Substitutions in a minibinder against a Chryseobacterium TfoX/Sxy family protein

The target is a TfoX/Sxy family protein from Chryseobacterium, possibly a single domain of it.

Target sequence: MYNETLVNRIRETLIGEKNVVEKKMFQGLSFMVDDKLCIGVRDNEILCRIDPEKAELELEKNYCRPMMHGGKMMKGYIFISEEGYRHNSDFHYYVNLCLEYNKVVQKTKKK

Starting binder sequence: QYYSAEEIPDAFQELMDQFRSEEEWQLLQRLHNVMQQPATTEEEREEQARRMNEILAQIFRLQ

Co-folded model of the target and the binder:
């Protein structure tokens, strides 16, 4: 499940981006930007896909935690709890980290 | 190709990173669900790994 108000806030922030597709998955909602996973929402947390080295630094914060799957950390994926985005400037800081990485990360090579 | 238990999460991340066809996406959801199931005995872990690899093979055949 996911917080619809948070989703709407992110949706409005992404209005200026090209090729945005929303996908319901993994008990949440993901925003695909330029065919790449960019940002998502699960419950009241923001899922951010950012530069893996920056993600390691952000994980030092108490309101950030790694995305875990199959007992392994998904590199570059962090969840930001409500405390971490409560202020508008912090919210946009994380959205901008996601967008900055999305612009430079390469798409998975087709077969 | 057969993926070891250690390789499957990396393969999952690579598939999750990018938009896929609806059929591929449904298979990825199944892979996710299998990965979340408890497997407490060696036999259960081996069966889980076989099932995960079967799903991965189906996904790669679609690509």
């Amino acid at each position: 499940m996911y917080n619809e108000t948070l989703v709407n806030r992110i949706r409005e922030t992404l209005i200026g981006e090209k090729n945005v597709v929303e996908k319901k998955m993994f008990q949440g909602l993901s925003f695909m930007v330029d065919d790449k996973l960019c940002i998502g929402v699960r419950d009241n947390e923001i899922l951010c896909r950012i530069d893996p080295e920056k993600a390691e630094l952000e994980l030092e914060k108490n309101y950030c935690r790694p995305m875990m799957h199959g007992g392994k950390m998904m590199k570059g994926y962090i969840f930001i709890s409500e405390e971490g985005y409560r202020h508008n400037s912090d919210f946009h800081y994380y959205v901008n980290l996601c967008l900055e990485y999305n612009k430079v990360v390469q798409k998975t090579k087709k077969k | 190709q057969y993926y070891s238990a250690e390789e499957i999460p990396d393969a999952f991340q690579e598939l999750m990173d990018q938009f896929r066809s609806e059929e591929e996406w449904q298979l990825l959801q199944r892979l996710h669900n299998v990965m979340q199931q408890p497997a407490t005995t060696e036999e259960e872990r081996e069966e889980q790994a076989r099932r995960m690899n079967e799903i991965l093979a189906q996904i790669f055949r679609l690509q």

All structures and binding effects described here are computed predictions, not measurements.

Round 1. The binder takes D17→E in helix 1, E22→G in helix 2 and R61→Y in helix 3. The starting design, which is the current lead, has no reliably modelled placement on the target, so the old residues have no assignable partners. There is reason to expect that these substitutions make binding weaker. The variant is not reliably placed either, and their effects cannot be separated.

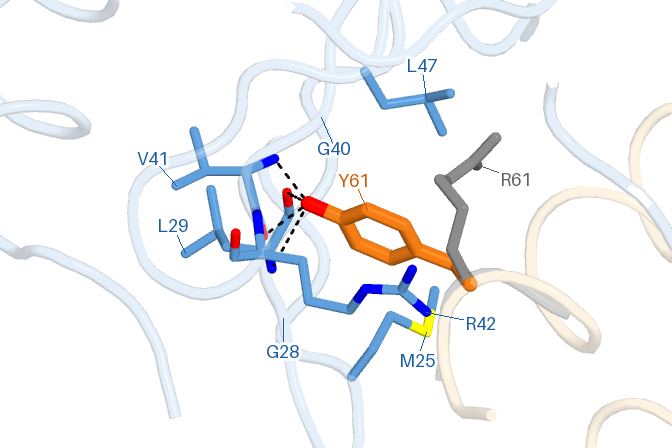
Binder R61→Y near target M25, V41 and R42, with the old binder overlaid on the new pose; close-ups show old side chains in gray, new ones in orange and target residues in blue. Only one of the repeated predictions is pictured each time, with dashes for its possible hydrogen bonds; the text follows the consensus of the predictions, so the two can differ.

Round 2. W25→F, H32→L and M35→N all fall in binder helix 2, at positions with no established contacts. For this variant, the predicted strength of binding shrinks. Its placement stays uncertain, so no single substitution can be blamed.

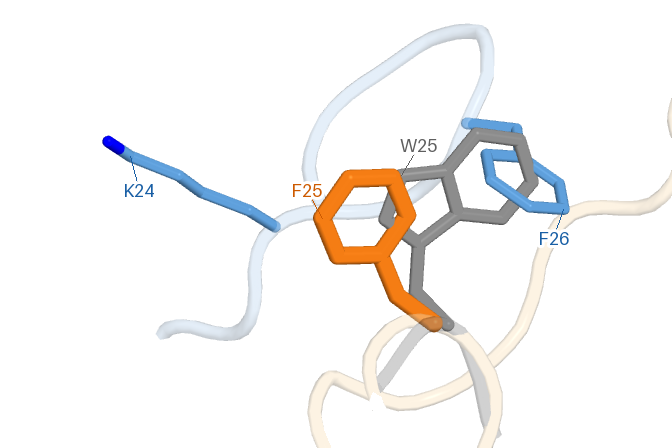
Binder W25→F near target K24 and F26, with the old binder overlaid on the new pose.

Round 3. F19→L replaces an aromatic loop residue whose partners are unknown. Introduced into the binder, it gives a predicted affinity that is roughly conserved. Leucine keeps the position hydrophobic but brings no dependable pose, and the current lead stands.

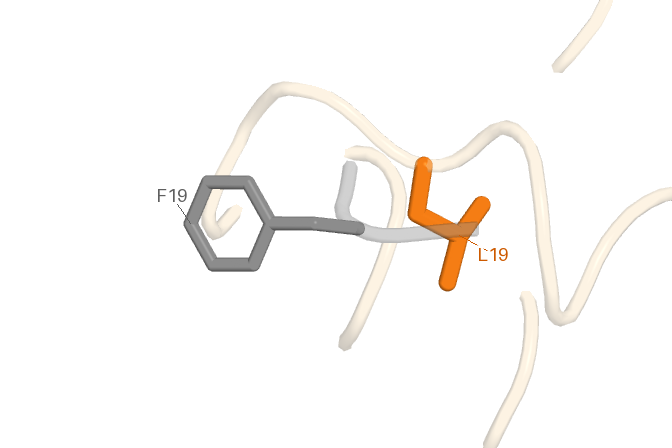
Binder F19→L, with the old binder overlaid on the new pose and no target residue close enough to draw.

Round 4. D17→Q removes a negative charge from binder helix 1, where the aspartate has no defined partner. The substitution is expected to weaken binding. The charge may matter, though there are no trustworthy contacts to confirm it, and the round 1 variant kept that charge and also fell behind.

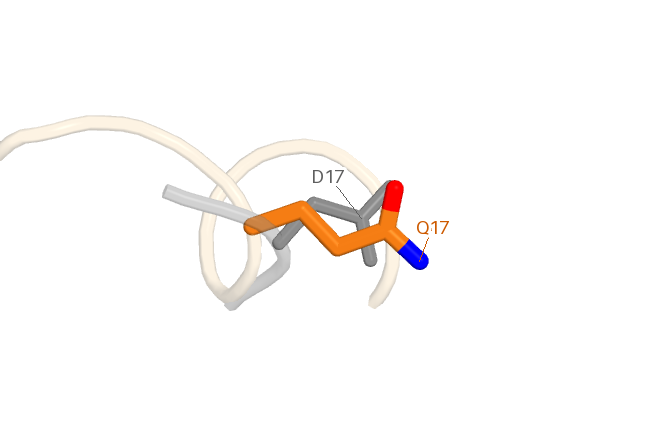
Binder D17→Q, with the old binder overlaid on the new pose and no target residue within drawing range.

Round 5. F12→W in binder helix 1 comes with L28→R and H32→N in helix 2, none at a known contact. For this variant, the computed strength of binding falls. Docking remains ambiguous, leaving the cause open.

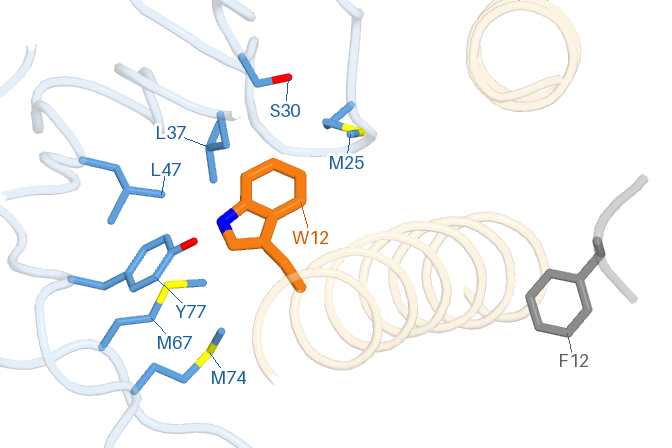
Binder F12→W near target M25, L37, M74 and Y77, with the old binder overlaid on the new pose.

Round 6. Q18→L makes a polar position in binder helix 1 hydrophobic. The glutamine has no identifiable partner. With leucine in its place, predicted affinity is compromised. No dependable interface emerges to explain why.

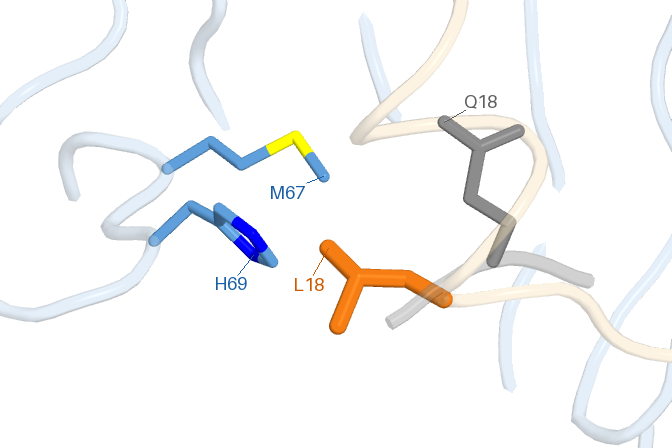
Binder Q18→L near target M67 and H69, with the old binder overlaid on the new pose.

Round 7. P9→Y exchanges a compact, rigid residue in binder helix 1, its contacts undetermined, for a large aromatic one. There is reason to expect weaker binding. Proline may help shape the start of the helix, but the pose is too uncertain to say.

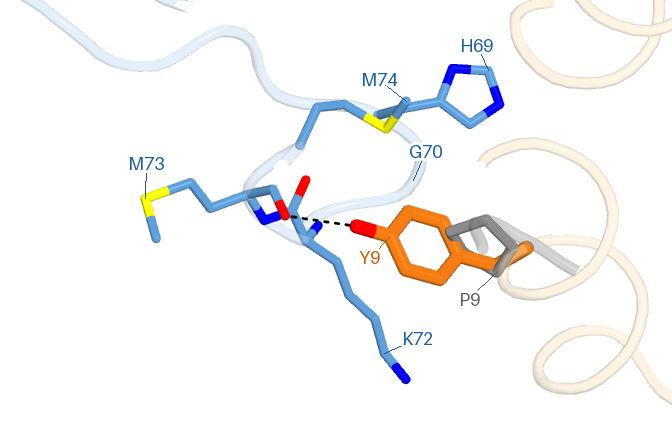
Binder P9→Y near target H69, G70, K72, M73 and M74.

Round 8. Q36→P alters binder helix 2 at a glutamine with no assigned contacts. For this variant, the modelled strength of binding persists at about the same level. Proline often disrupts helices, but a tie between two poorly placed designs says little about tolerance. The current lead is kept.

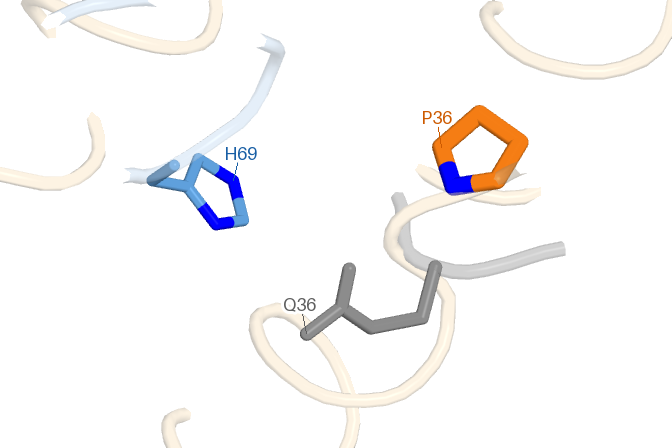
Binder Q36→P near target H69.

Round 9. Q18→Y puts an aromatic ring in place of the binder's helix 1 glutamine, whose partners are still unresolved. It gives a predicted affinity that is reduced. As with leucine, no reliable pose appears, so a dislike of bulky, less polar groups here is only a guess.

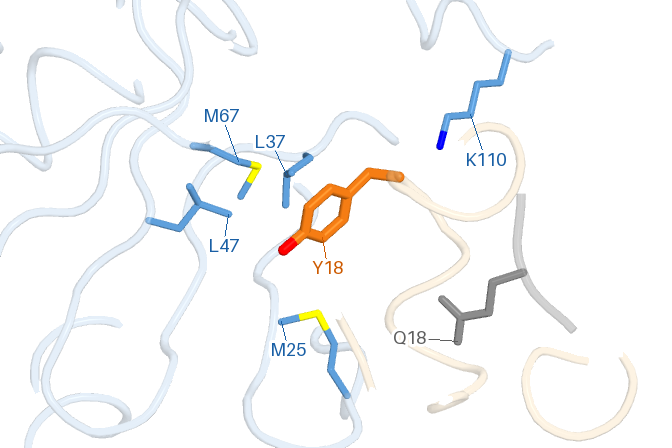
Binder Q18→Y near target M25, L37, L47, M67 and K110, with the old binder overlaid on the new pose.

Round 10. M16→F replaces a flexible hydrophobic side chain in binder helix 1, with no established contacts, by a rigid ring. Binding is expected to be weaker. The ring could be harder to accommodate, although the uncertain placement offers no evidence.

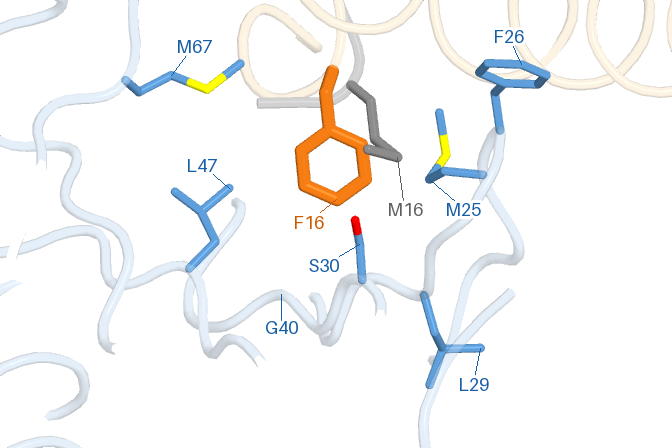
Binder M16→F near target M25, F26, L47 and M67, with the old binder overlaid on the new pose.

Round 11. F12→W in binder helix 1 is combined with F60→D and L62→Y in helix 3, all at positions without known partners. The predicted strength of binding shrinks, and the pose stays unresolved. Both variants carrying W12 fall behind, but neither isolates it.

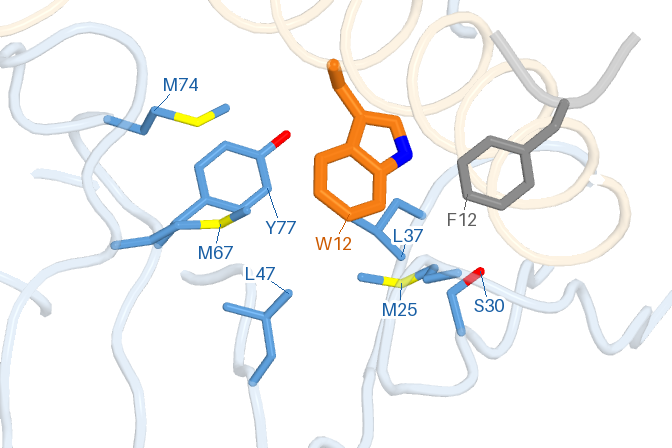
Binder F12→W near target M25, L37, M67, M74 and Y77, with the old binder overlaid on the new pose.

Round 12. Q29→S shortens a polar side chain in binder helix 2 that has no assignable contacts. Introduced into the binder, it gives a predicted affinity that is improved, and the variant becomes the current lead. The binder now has a credible pose, with S29 lying against target M25 and F26 and hydrogen bonding to the F26 backbone. The shorter side chain probably lets the helix approach this hydrophobic patch.

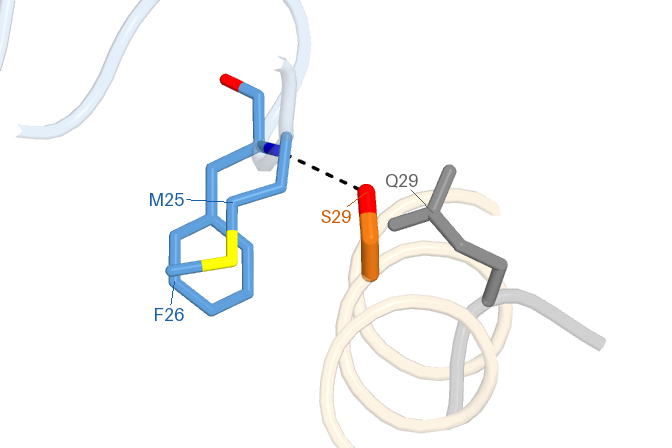
Binder Q29→S beside target M25 and F26.

Round 13. Q36→D changes a binder helix 2 residue that hydrogen bonds to the backbone of target M68. There is reason to expect that this makes binding weaker, so S29 remains the only substitution retained. D36 only grazes target Q27, M68 and H69. Binder F12 and H32 lose their packing and hydrogen bond, respectively, with target H69, and binder S29 no longer rests on target F26. Aspartate is shorter and cannot donate a hydrogen bond as the amide does, which plausibly loosens this region. The neutral result for proline came before any pose was established, so it does not test that bond.

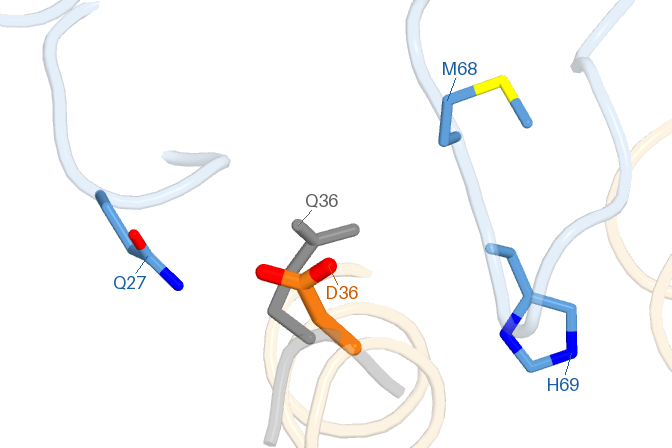
Binder Q36→D beside target Q27, M68 and H69.

Round 14. Q18→S, F19→A and R20→D span the end of binder helix 1 and the following loop. Q18 rests against target T108 and K110, F19 brushes target K107 and K110, and R20 is in marginal contact with target K107. For this variant, the predicted strength of binding grows greatly, and all three substitutions enter the current lead. S18 keeps only slight contact with target T108 and K110, the A19 backbone hydrogen bonds to target K107, and D20 forms a salt bridge with target K110. Binder W25 gains packing against target F26 and L37, while binder F12 leaves target F26 and binder M16 leaves target L37. Less bulk and a switch from positive to negative charge probably suit the target's lysine-rich tail, though no substitution can be credited alone.

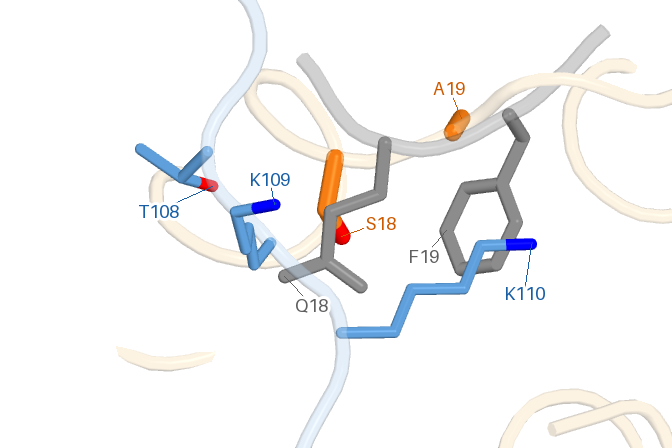
Binder Q18→S and F19→A beside target T108, K109 and K110.

Round 15. Q26→R replaces a binder helix 2 glutamine that hydrogen bonds to the backbone of target K24. With arginine there, predicted affinity is compromised, and the current lead is unchanged. R26 loses that bond and scarcely reaches target M25. Binder D17 trades its salt bridge with target R49 for a backbone hydrogen bond and loses its backbone pairing with target T108, while binder A19 releases target K107. New links from the binder M16 backbone to target Y77 and from binder D20 to target K109 apparently do not compensate. A long positive side chain may sit poorly near target K23 and K24.

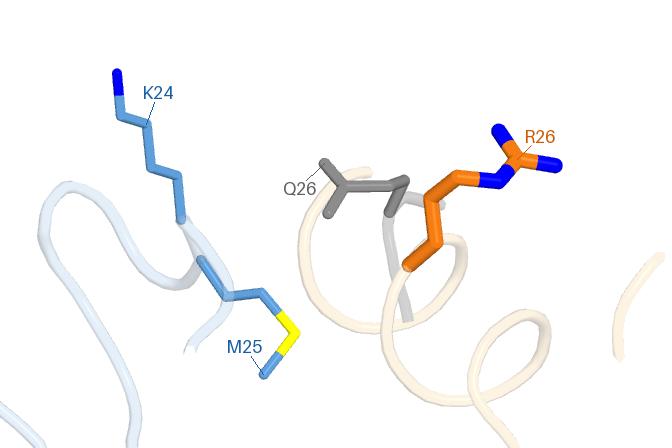
Binder Q26→R beside target K24 and M25.

Round 16. H32→A removes a ring in binder helix 2 that lies against target F26, M67 and H69 and hydrogen bonds to H69. There is reason to expect that this makes binding stronger, and the variant becomes the current lead. The pose shifts, and A32 settles against target M25 and F26. Binder I8 gains packing on target H69, binder P9 on target M74, and binder F12 moves from target H69 to F26. Binder Q13 gives up its contact with target M74 and its hydrogen bond to the target K75 backbone. The small methyl group probably makes room for a better overall fit. Leucine and asparagine are larger too, but appeared here only alongside other substitutions.

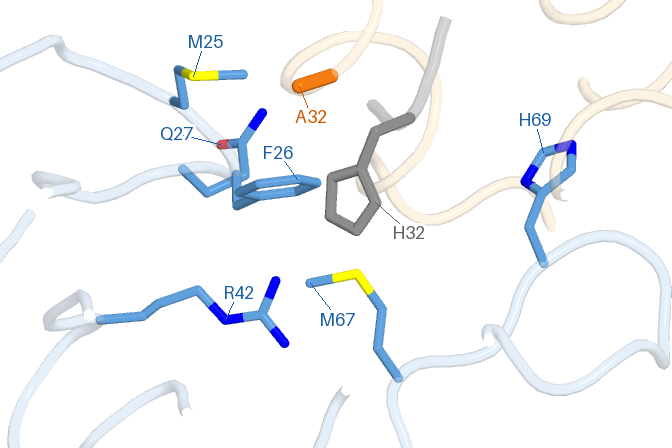
Binder H32→A beside target M25, F26, Q27, R42, M67 and H69.

The best design overall carries Q18→S, F19→A, R20→D, Q29→S and H32→A. It is predicted to bind far more strongly than the start, with a confidently modelled interface.

Final binder sequence: QYYSAEEIPDAFQELMDSADSEEEWQLLSRLANVMQQPATTEEEREEQARRMNEILAQIFRLQ

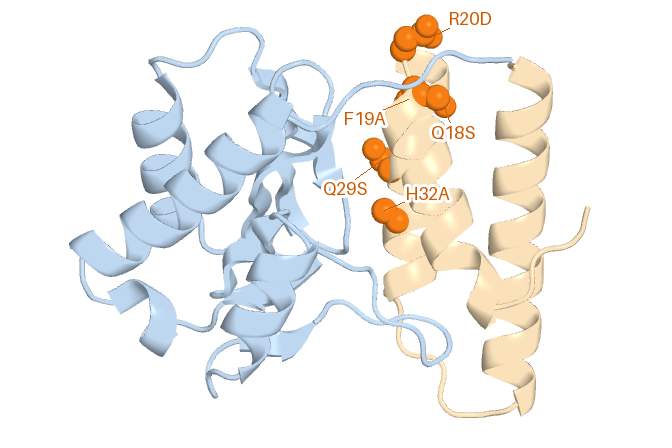
The final complex, with the target in pale blue, the binder in pale orange and side chains that differ from the start as orange spheres.

The predictions favor a binder that covers the target's M25, F26, H69 and M74 with hydrophobic side chains. Binder F12 and M35 meet target F26 and M74, binder I8, P9, M35 and M52 gather around target H69, and binder M16 and W25 rest on target M25. Binder positions 29 and 32 do best small, as serine and alanine, although S29 is no longer a notable contact in the final pose.

Around that patch, the models favor acidic residues facing the target's basic ones: binder D10 with target K72, D17 with R49, E22 with K23, and D20 and E24 with K110. Neutral amides supply hydrogen bonds, from binder Q13 to target Y77, N33 to the target backbone at K24, F26 and Q27, and Q36 to target R42 and the M68 backbone. Small residues at binder positions 18 and 19, together with D20, appear to suit the target's tail. Many of these pairings were never tested individually.

The predictions argue against aspartate at binder position 36 and arginine at 26. More tentatively, since no reliable pose supports them, they also disfavor tyrosine at 9, phenylalanine at 16, glutamine at 17, and leucine or tyrosine at 18.